Side-chain replacements in a nanobody against an iron transport protein

The target was a bacterial iron complex transport system ATP-binding protein.

Target sequence: MIKDKEIEAWSSDELAKELTMLKQQLYYQMKLTVEELVAFGRFPYSHGRLTKKDQEKIDEAITYMDLQLFRNRMIDTLSGGQLQRVFIAMVLAQDTEIVLLDEPLNNLDIKQGISMMKILRSLVDDLGKTVIIVIHDINIASQFVDEMIAFKDGKVFCSGTPHHLMVKEILDNLYDMDLILDEINGNRICVYQ

Starting nanobody, numbered sequentially along the chain: QVQLVESGGGLVQPGGSLRLSCAASGFTFFNPMMNWVRQPPGKGLEWVSGITGIDGITTYADSVEGRFTIIRDNDKKMVYLQMTSLKTEDTAVYYCARELPSIVPNPLESVAVEGQGTQVTVSS

A model of the two together, with the target as the first chain:
Amino acid sequence: MIKDKEIEAWSSDELAKELTMLKQQLYYQMKLTVEELVAFGRFPYSHGRLTKKDQEKIDEAITYMDLQLFRNRMIDTLSGGQLQRVFIAMVLAQDTEIVLLDEPLNNLDIKQGISMMKILRSLVDDLGKTVIIVIHDINIASQFVDEMIAFKDGKVFCSGTPHHLMVKEILDNLYDMDLILDEINGNRICVYQ
Amino acid sequence: QVQLVESGGGLVQPGGSLRLSCAASGFTFFNPMMNWVRQPPGKGLEWVSGITGIDGITTYADSVEGRFTIIRDNDKKMVYLQMTSLKTEDTAVYYCARELPSIVPNPLESVAVEGQGTQVTVSS
């Protein structure tokens, strides 16, 4: 739910103002610089003509995502992790309260994935954003998020804090498996078998 | 409150080595580009080196490339500058600086000097 409304109950205009979505795409088919791609985040405000305020938001997003050295680089020259940060910067440039990201860790190695989760955590802690992510790895999710919603068969199965959901009874029924939970450095870890 | 505390300076002979340290606190250290800048006696600031937070990409001024190495430890919130083959023209107060948002690609214009600096003197 977003701002005490069901998503289906919101008009397109209300949703566009309160929600930003990241779509996965094959980026190397586009001939754009990093700054040009991030600038697409301002399109709802600029209607194709960037203002000084739009440029400031673009610059802030680029700097926050640690992309200043790549600003003028073509996106097809970037690593997968760098390109993913560019897409997040585009979303950040929209300057919405809610950021929705669909599989933001896809195609990232484990180190890149941890770095991405730290960035997403900082959007909440430092910028006050509400970040909603769709991810498959419950171990990574549980280490970084405040709340989790688990789905089974297309329906909400359960929701709560990581401590609430990272328990054997819940996870066994979620995955239809006999799972092992252990604790390492204060973090519960689910081992698939 | 943002704090950057530089240390490790001193007097050294030409050809010598020093390692500068910068302890950071009061901001999210993980992602901003961190930089060393220096102020030679009677001159303005000049940019020395930078390191990105996420990718760890290093950049160097031409005058120090090959002699200085910037190192970042995100876990300890530390930045270091390993200086070797020091020359008398390296004499300066060295500052650690974090990057702020900027629309210009000039490294010196986009960094914030927030510490007291550490004096490096290279003299025979």

All structures and outcomes below were computational predictions, and none was confirmed by experiment.

The first candidate carried I54V, and its predicted binding was weaker than that of the parent sequence, the best design so far. Binder Ile54 had rested against target Asp66, Arg85 and Ile119, with a backbone hydrogen bond to Asp66. The variant could not be placed reliably, but valine, one carbon smaller, may have filled this space less well.

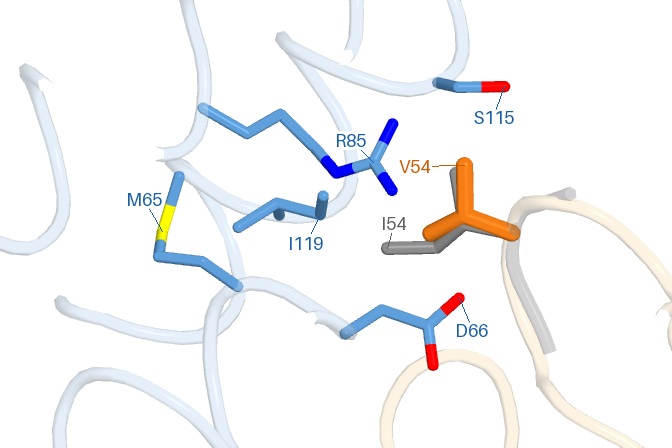
I54V near target Asp66, Arg85 and Ile119, with the old side chain gray, the new one orange and target residues blue. The close-ups each come from a single predicted structure, whose polar contacts are dashed; some don't hold up in repeat predictions, and the text doesn't count them.

The F30I candidate was expected to bind far less tightly than the parent sequence. Binder Phe30 had lain against target Lys118 and Ile119. No dependable arrangement emerged with isoleucine, whose branched side chain perhaps could not cover them as a flat ring did.

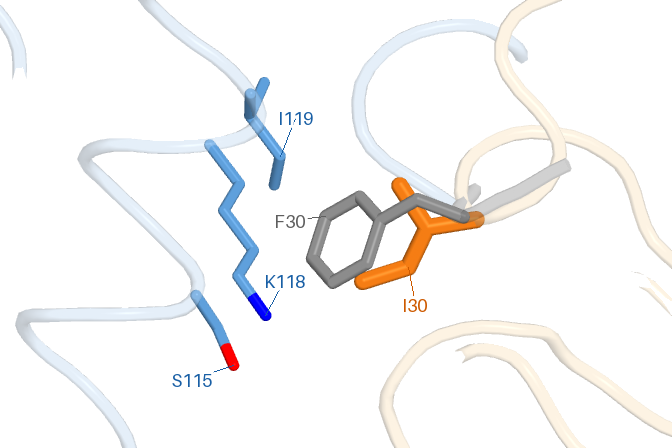
F30I near target Ser115, Lys118 and Ile119.

For D55A, the computed result was a large loss of binding relative to the parent sequence. Binder Asp55 had formed a hydrogen bond to target Gln82 and a salt bridge with Arg85. Alanine can form neither, which probably explained the loss, although the new complex was too uncertain to interpret.

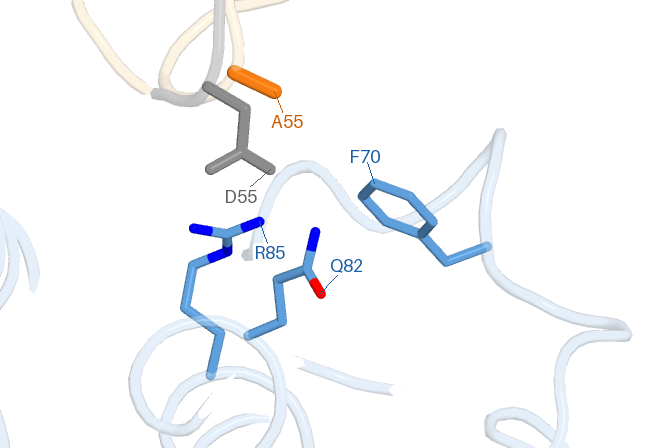
D55A near target Phe70, Gln82 and Arg85.

Predicted affinity following I54K fell far below that of the parent sequence, and no trustworthy binding geometry was found. Lysine would have put a positive charge where isoleucine had met target Arg85 and Ile119, presumably an unfavorable setting for it.

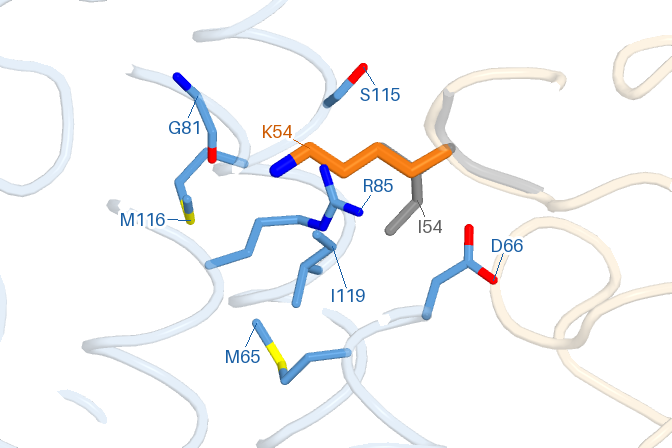
I54K laid onto the parent's pose, near target Asp66, Arg85 and Ile119.

T52S left the modelled binder about as potent as the parent sequence and was not retained. Binder Thr52 had leaned on target Leu69, whereas serine only grazed Leu69 and Asp66. The threonine methyl group apparently contributed little.

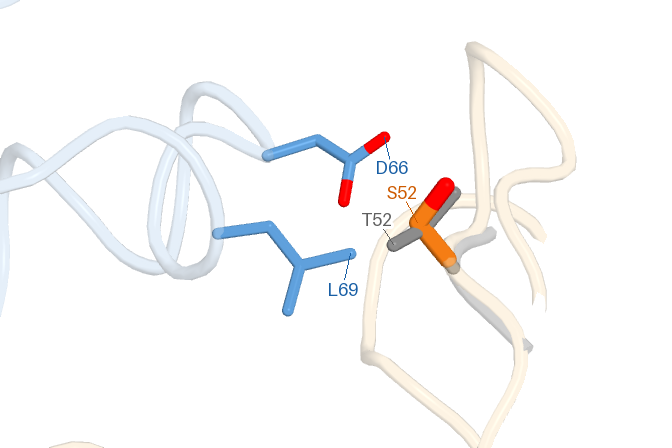
T52S near target Asp66 and Leu69.

With I103L, predicted binding stayed put, and the parent sequence was kept. Binder Ile103 had brushed target Gln55 and Asp59, while leucine brushed only Asp59, and binder Met33 lost its packing against target Leu69. Neither hydrophobic isomer at position 103 seemed to offer its polar neighbors much.

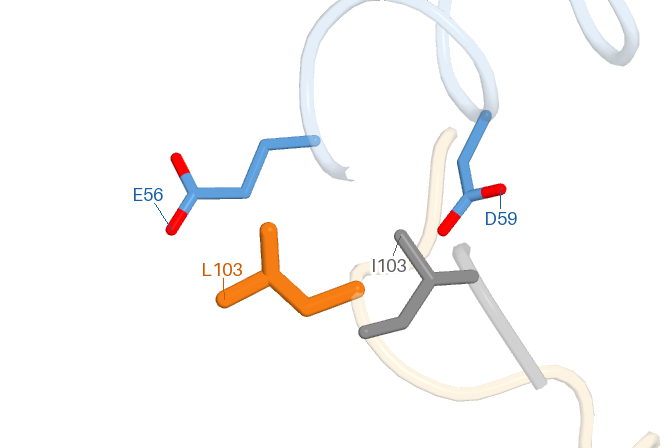
I103L near target Glu56 and Asp59, with the old binder laid onto the new pose.

The I57H candidate was assessed next, and its computed binding was far weaker than that of the parent sequence. Binder Ile57 had covered target Leu69 and Phe70. The variant's position was unresolved, but the more polar histidine was plausibly a poor match for this hydrophobic patch.

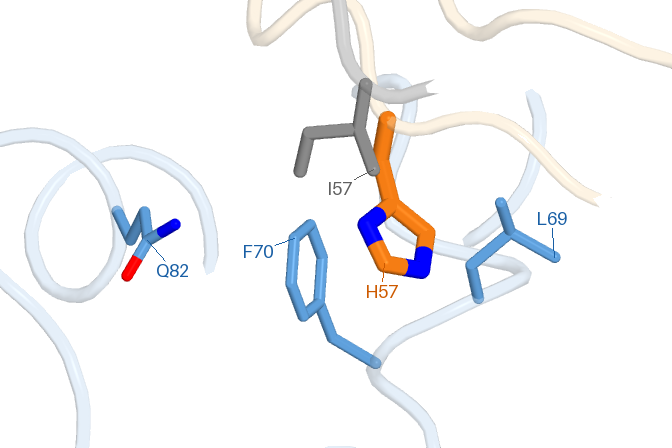
I57H near target Leu69, Phe70 and Gln82.

The T28S candidate was expected to bind less tightly than the parent sequence. Binder Thr28 had donated a hydrogen bond to target Asp126. Serine keeps the hydroxyl, and no reliable complex was obtained, so the contacts did not explain the decline.

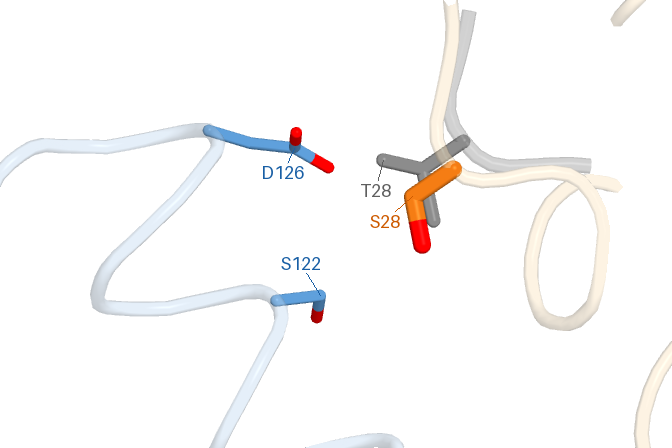
T28S near target Ser122 and Asp126.

For T28H, the predicted result was a loss of binding relative to the parent sequence. Its placement was also uncertain. A bulky imidazole may have been unable to reproduce the hydrogen bond from the short threonine side chain to target Asp126.

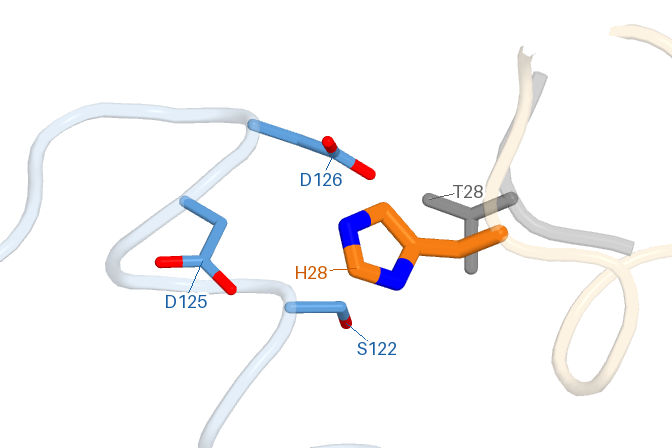
T28H near target Ser122, Asp125 and Asp126.

Computed affinity following E99M remained near that of the parent sequence, which was kept. Binder Glu99 had both packed against target Gln68 and hydrogen-bonded to it. Methionine preserved only the packing, suggesting that the hydrogen bond was dispensable.

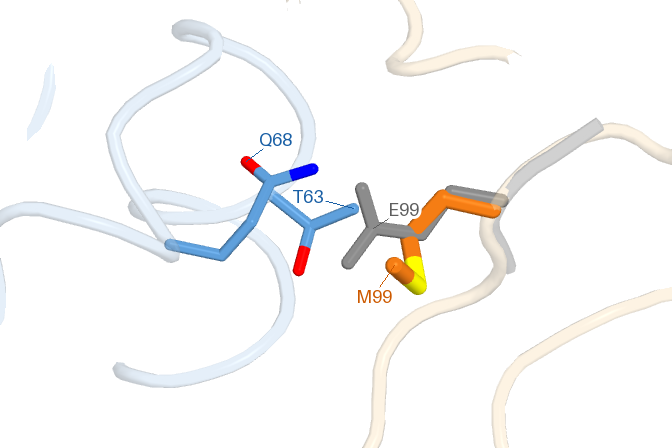
E99M near target Thr63 and Gln68.

I103N was predicted to make the binder more potent than the parent sequence. Where isoleucine had skimmed target Gln55 and Asp59, asparagine also lightly touched Glu35 and Arg71, and binder Pro101 gained packing against target Asp59. A small amide probably suited these polar surroundings better than a hydrocarbon. This candidate became the parent sequence.

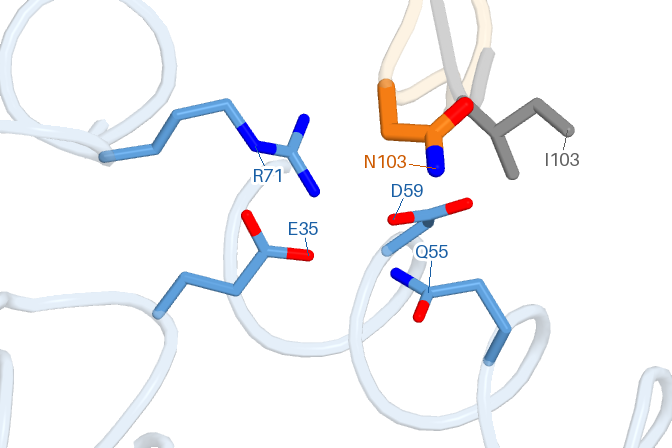
I103N near target Glu35, Gln55, Asp59 and Arg71.

When T28S was made in this new parent sequence, predicted binding held roughly level. Serine kept the hydrogen bond to target Asp126 but lacked threonine's packing against Ser122. The cost of this replacement thus appeared to depend on the sequence in which it was made. Thr28 stayed in the binder.

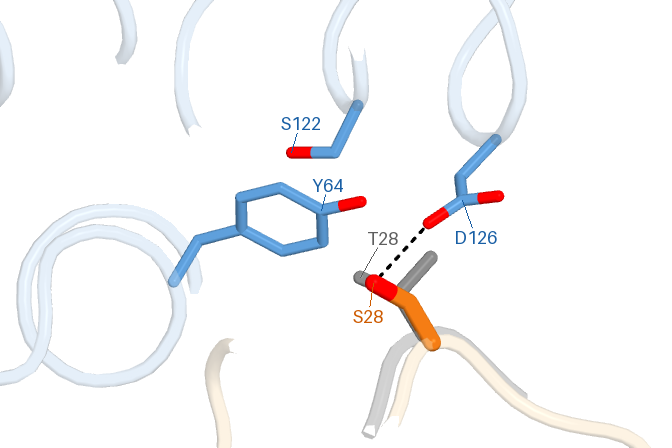
T28S near target Tyr64, Ser122 and Asp126.

The next candidate carried N31T, and its modelled binding was on par with that of the parent sequence. Binder Asn31 had hydrogen-bonded to the backbone of target Tyr64, whereas threonine made only glancing contact with Thr63, Tyr64, Asp66 and Ile119. That bond seemed inessential, but the replacement was not adopted.

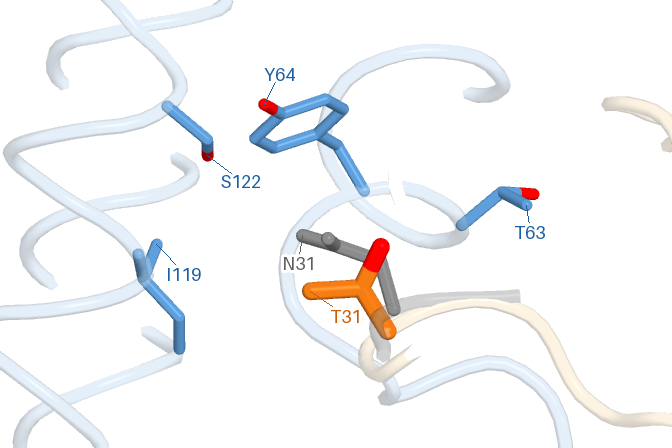
N31T near target Thr63, Tyr64 and Ile119.

The S110R candidate was expected to bind more tightly than the parent sequence. Binder Ser110 had made no consistent contact with the target. Arginine settled against target Gln68, while binder Glu99 lost its own packing there. The longer reach of arginine likely accounted for the gain, and it was carried forward alongside Asn103.

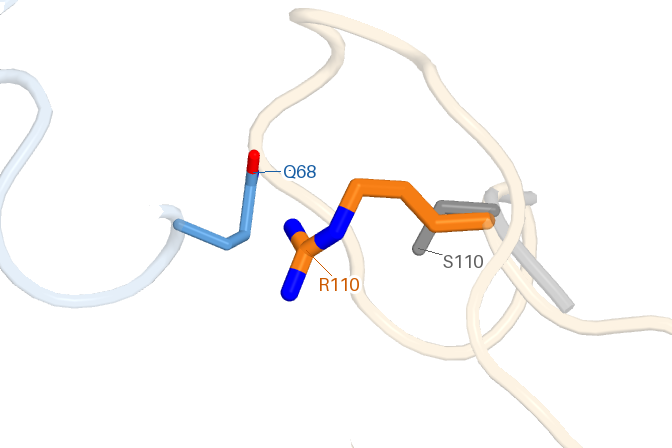
S110R near target Gln68.

For N103W, the computed result was a loss of binding relative to the parent sequence. Tryptophan exchanged the light contacts of asparagine for packing against target Asp59, Gln68 and Arg71. Meanwhile, binder Pro101 lost its packing on target Asp59, binder Ser102 its backbone hydrogen bond to target Arg71, and binder Arg110 its packing on target Gln68. The large ring apparently won its contacts by displacing more useful ones.

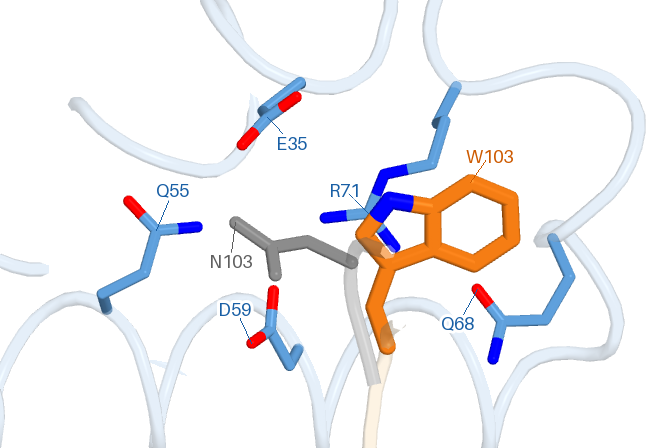
N103W near target Asp59, Gln68 and Arg71.

Predicted affinity following N103S was maintained at about the level of the parent sequence. Serine lightly touched target Gln55, Asp59 and Arg71, as asparagine had, though it no longer reached Glu35. Small size and polarity may therefore have mattered more than the amide itself. The binder kept Asn103.

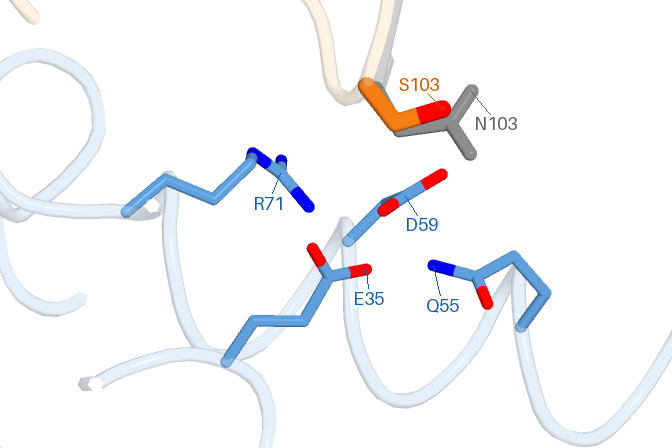
N103S near target Glu35, Gln55, Asp59 and Arg71.

P32Y rendered the modelled binder more potent than the parent sequence. Binder Pro32 had lacked a stable partner on the target, but tyrosine lay against target Tyr64. Binder Glu99 also regained packing on target Gln68, and binder Asn103 gained it on target Arg71. The aromatic pairing probably helped, though removing proline may also have let the loop adjust. The replacement was retained.

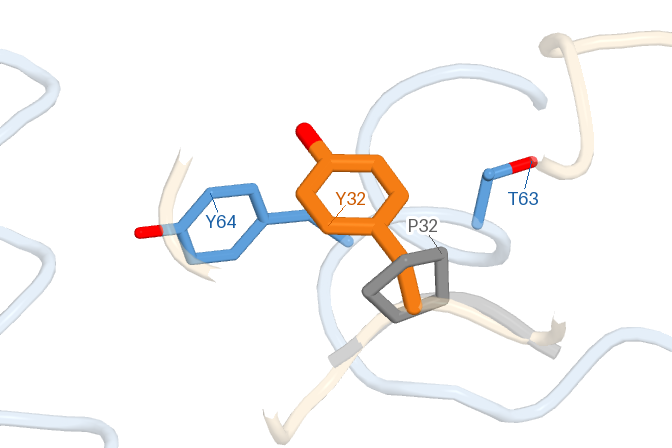
P32Y near target Thr63 and Tyr64.

With M33V, predicted binding dropped far below that of the parent sequence. Binder Met33 had reached target Leu69, whereas valine made only marginal contact with Asp66. Binder Tyr32 and Glu99 also lost their packing against target Tyr64 and Gln68, respectively. The short, branched side chain may have unsettled its neighbors as well as leaving a gap.

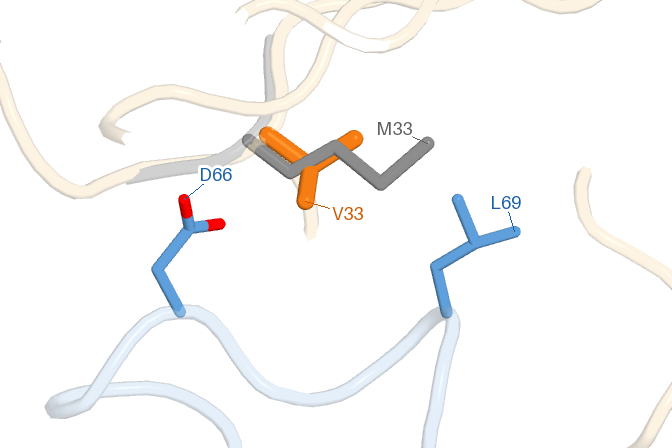
M33V near target Asp66 and Leu69.

The best design overall combined P32Y, I103N and S110R. Its predicted binding was far better than that of the starting nanobody, and its interface was modelled with moderate confidence.

Final sequence: QVQLVESGGGLVQPGGSLRLSCAASGFTFFNYMMNWVRQPPGKGLEWVSGITGIDGITTYADSVEGRFTIIRDNDKKMVYLQMTSLKTEDTAVYYCARELPSNVPNPLERVAVEGQGTQVTVSS

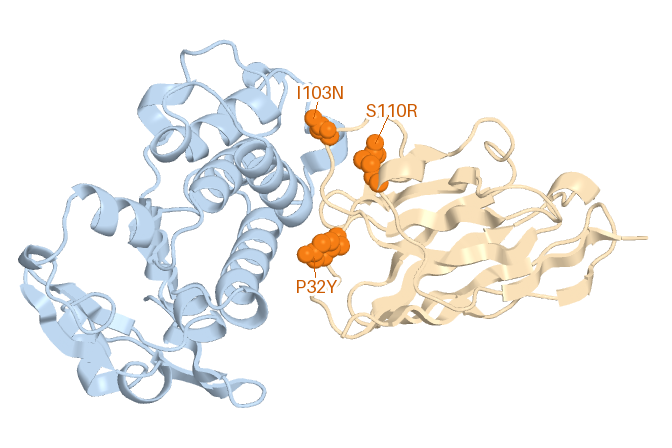
The whole final complex, with the target pale blue, the binder pale orange and side chains that differ from the start as orange spheres.

Against this target, the predictions favored well-fitted hydrophobic side chains: binder Phe30 on target Lys118 and Ile119, binder Met33 on target Leu69, binder Ile57 on target Leu69 and Phe70, and binder Ile54 among target Asp66, Arg85 and Ile119. Beside these, they favored the acidic binder Asp55 facing target Gln82 and Arg85. Further gains came from an aromatic ring at binder position 32 against target Tyr64, a small polar residue at 103 near target Asp59 and Arg71, and a long arginine at 110 reaching target Gln68.

Binder positions 31, 52 and 99 each tolerated the one replacement tried, and threonine was the safest choice at 28. The predictions argued against shorter, branched side chains at 30 and 33, a smaller or positively charged residue at 54, loss of the carboxylate at 55, histidine at 28 or 57, and a bulky ring at 103.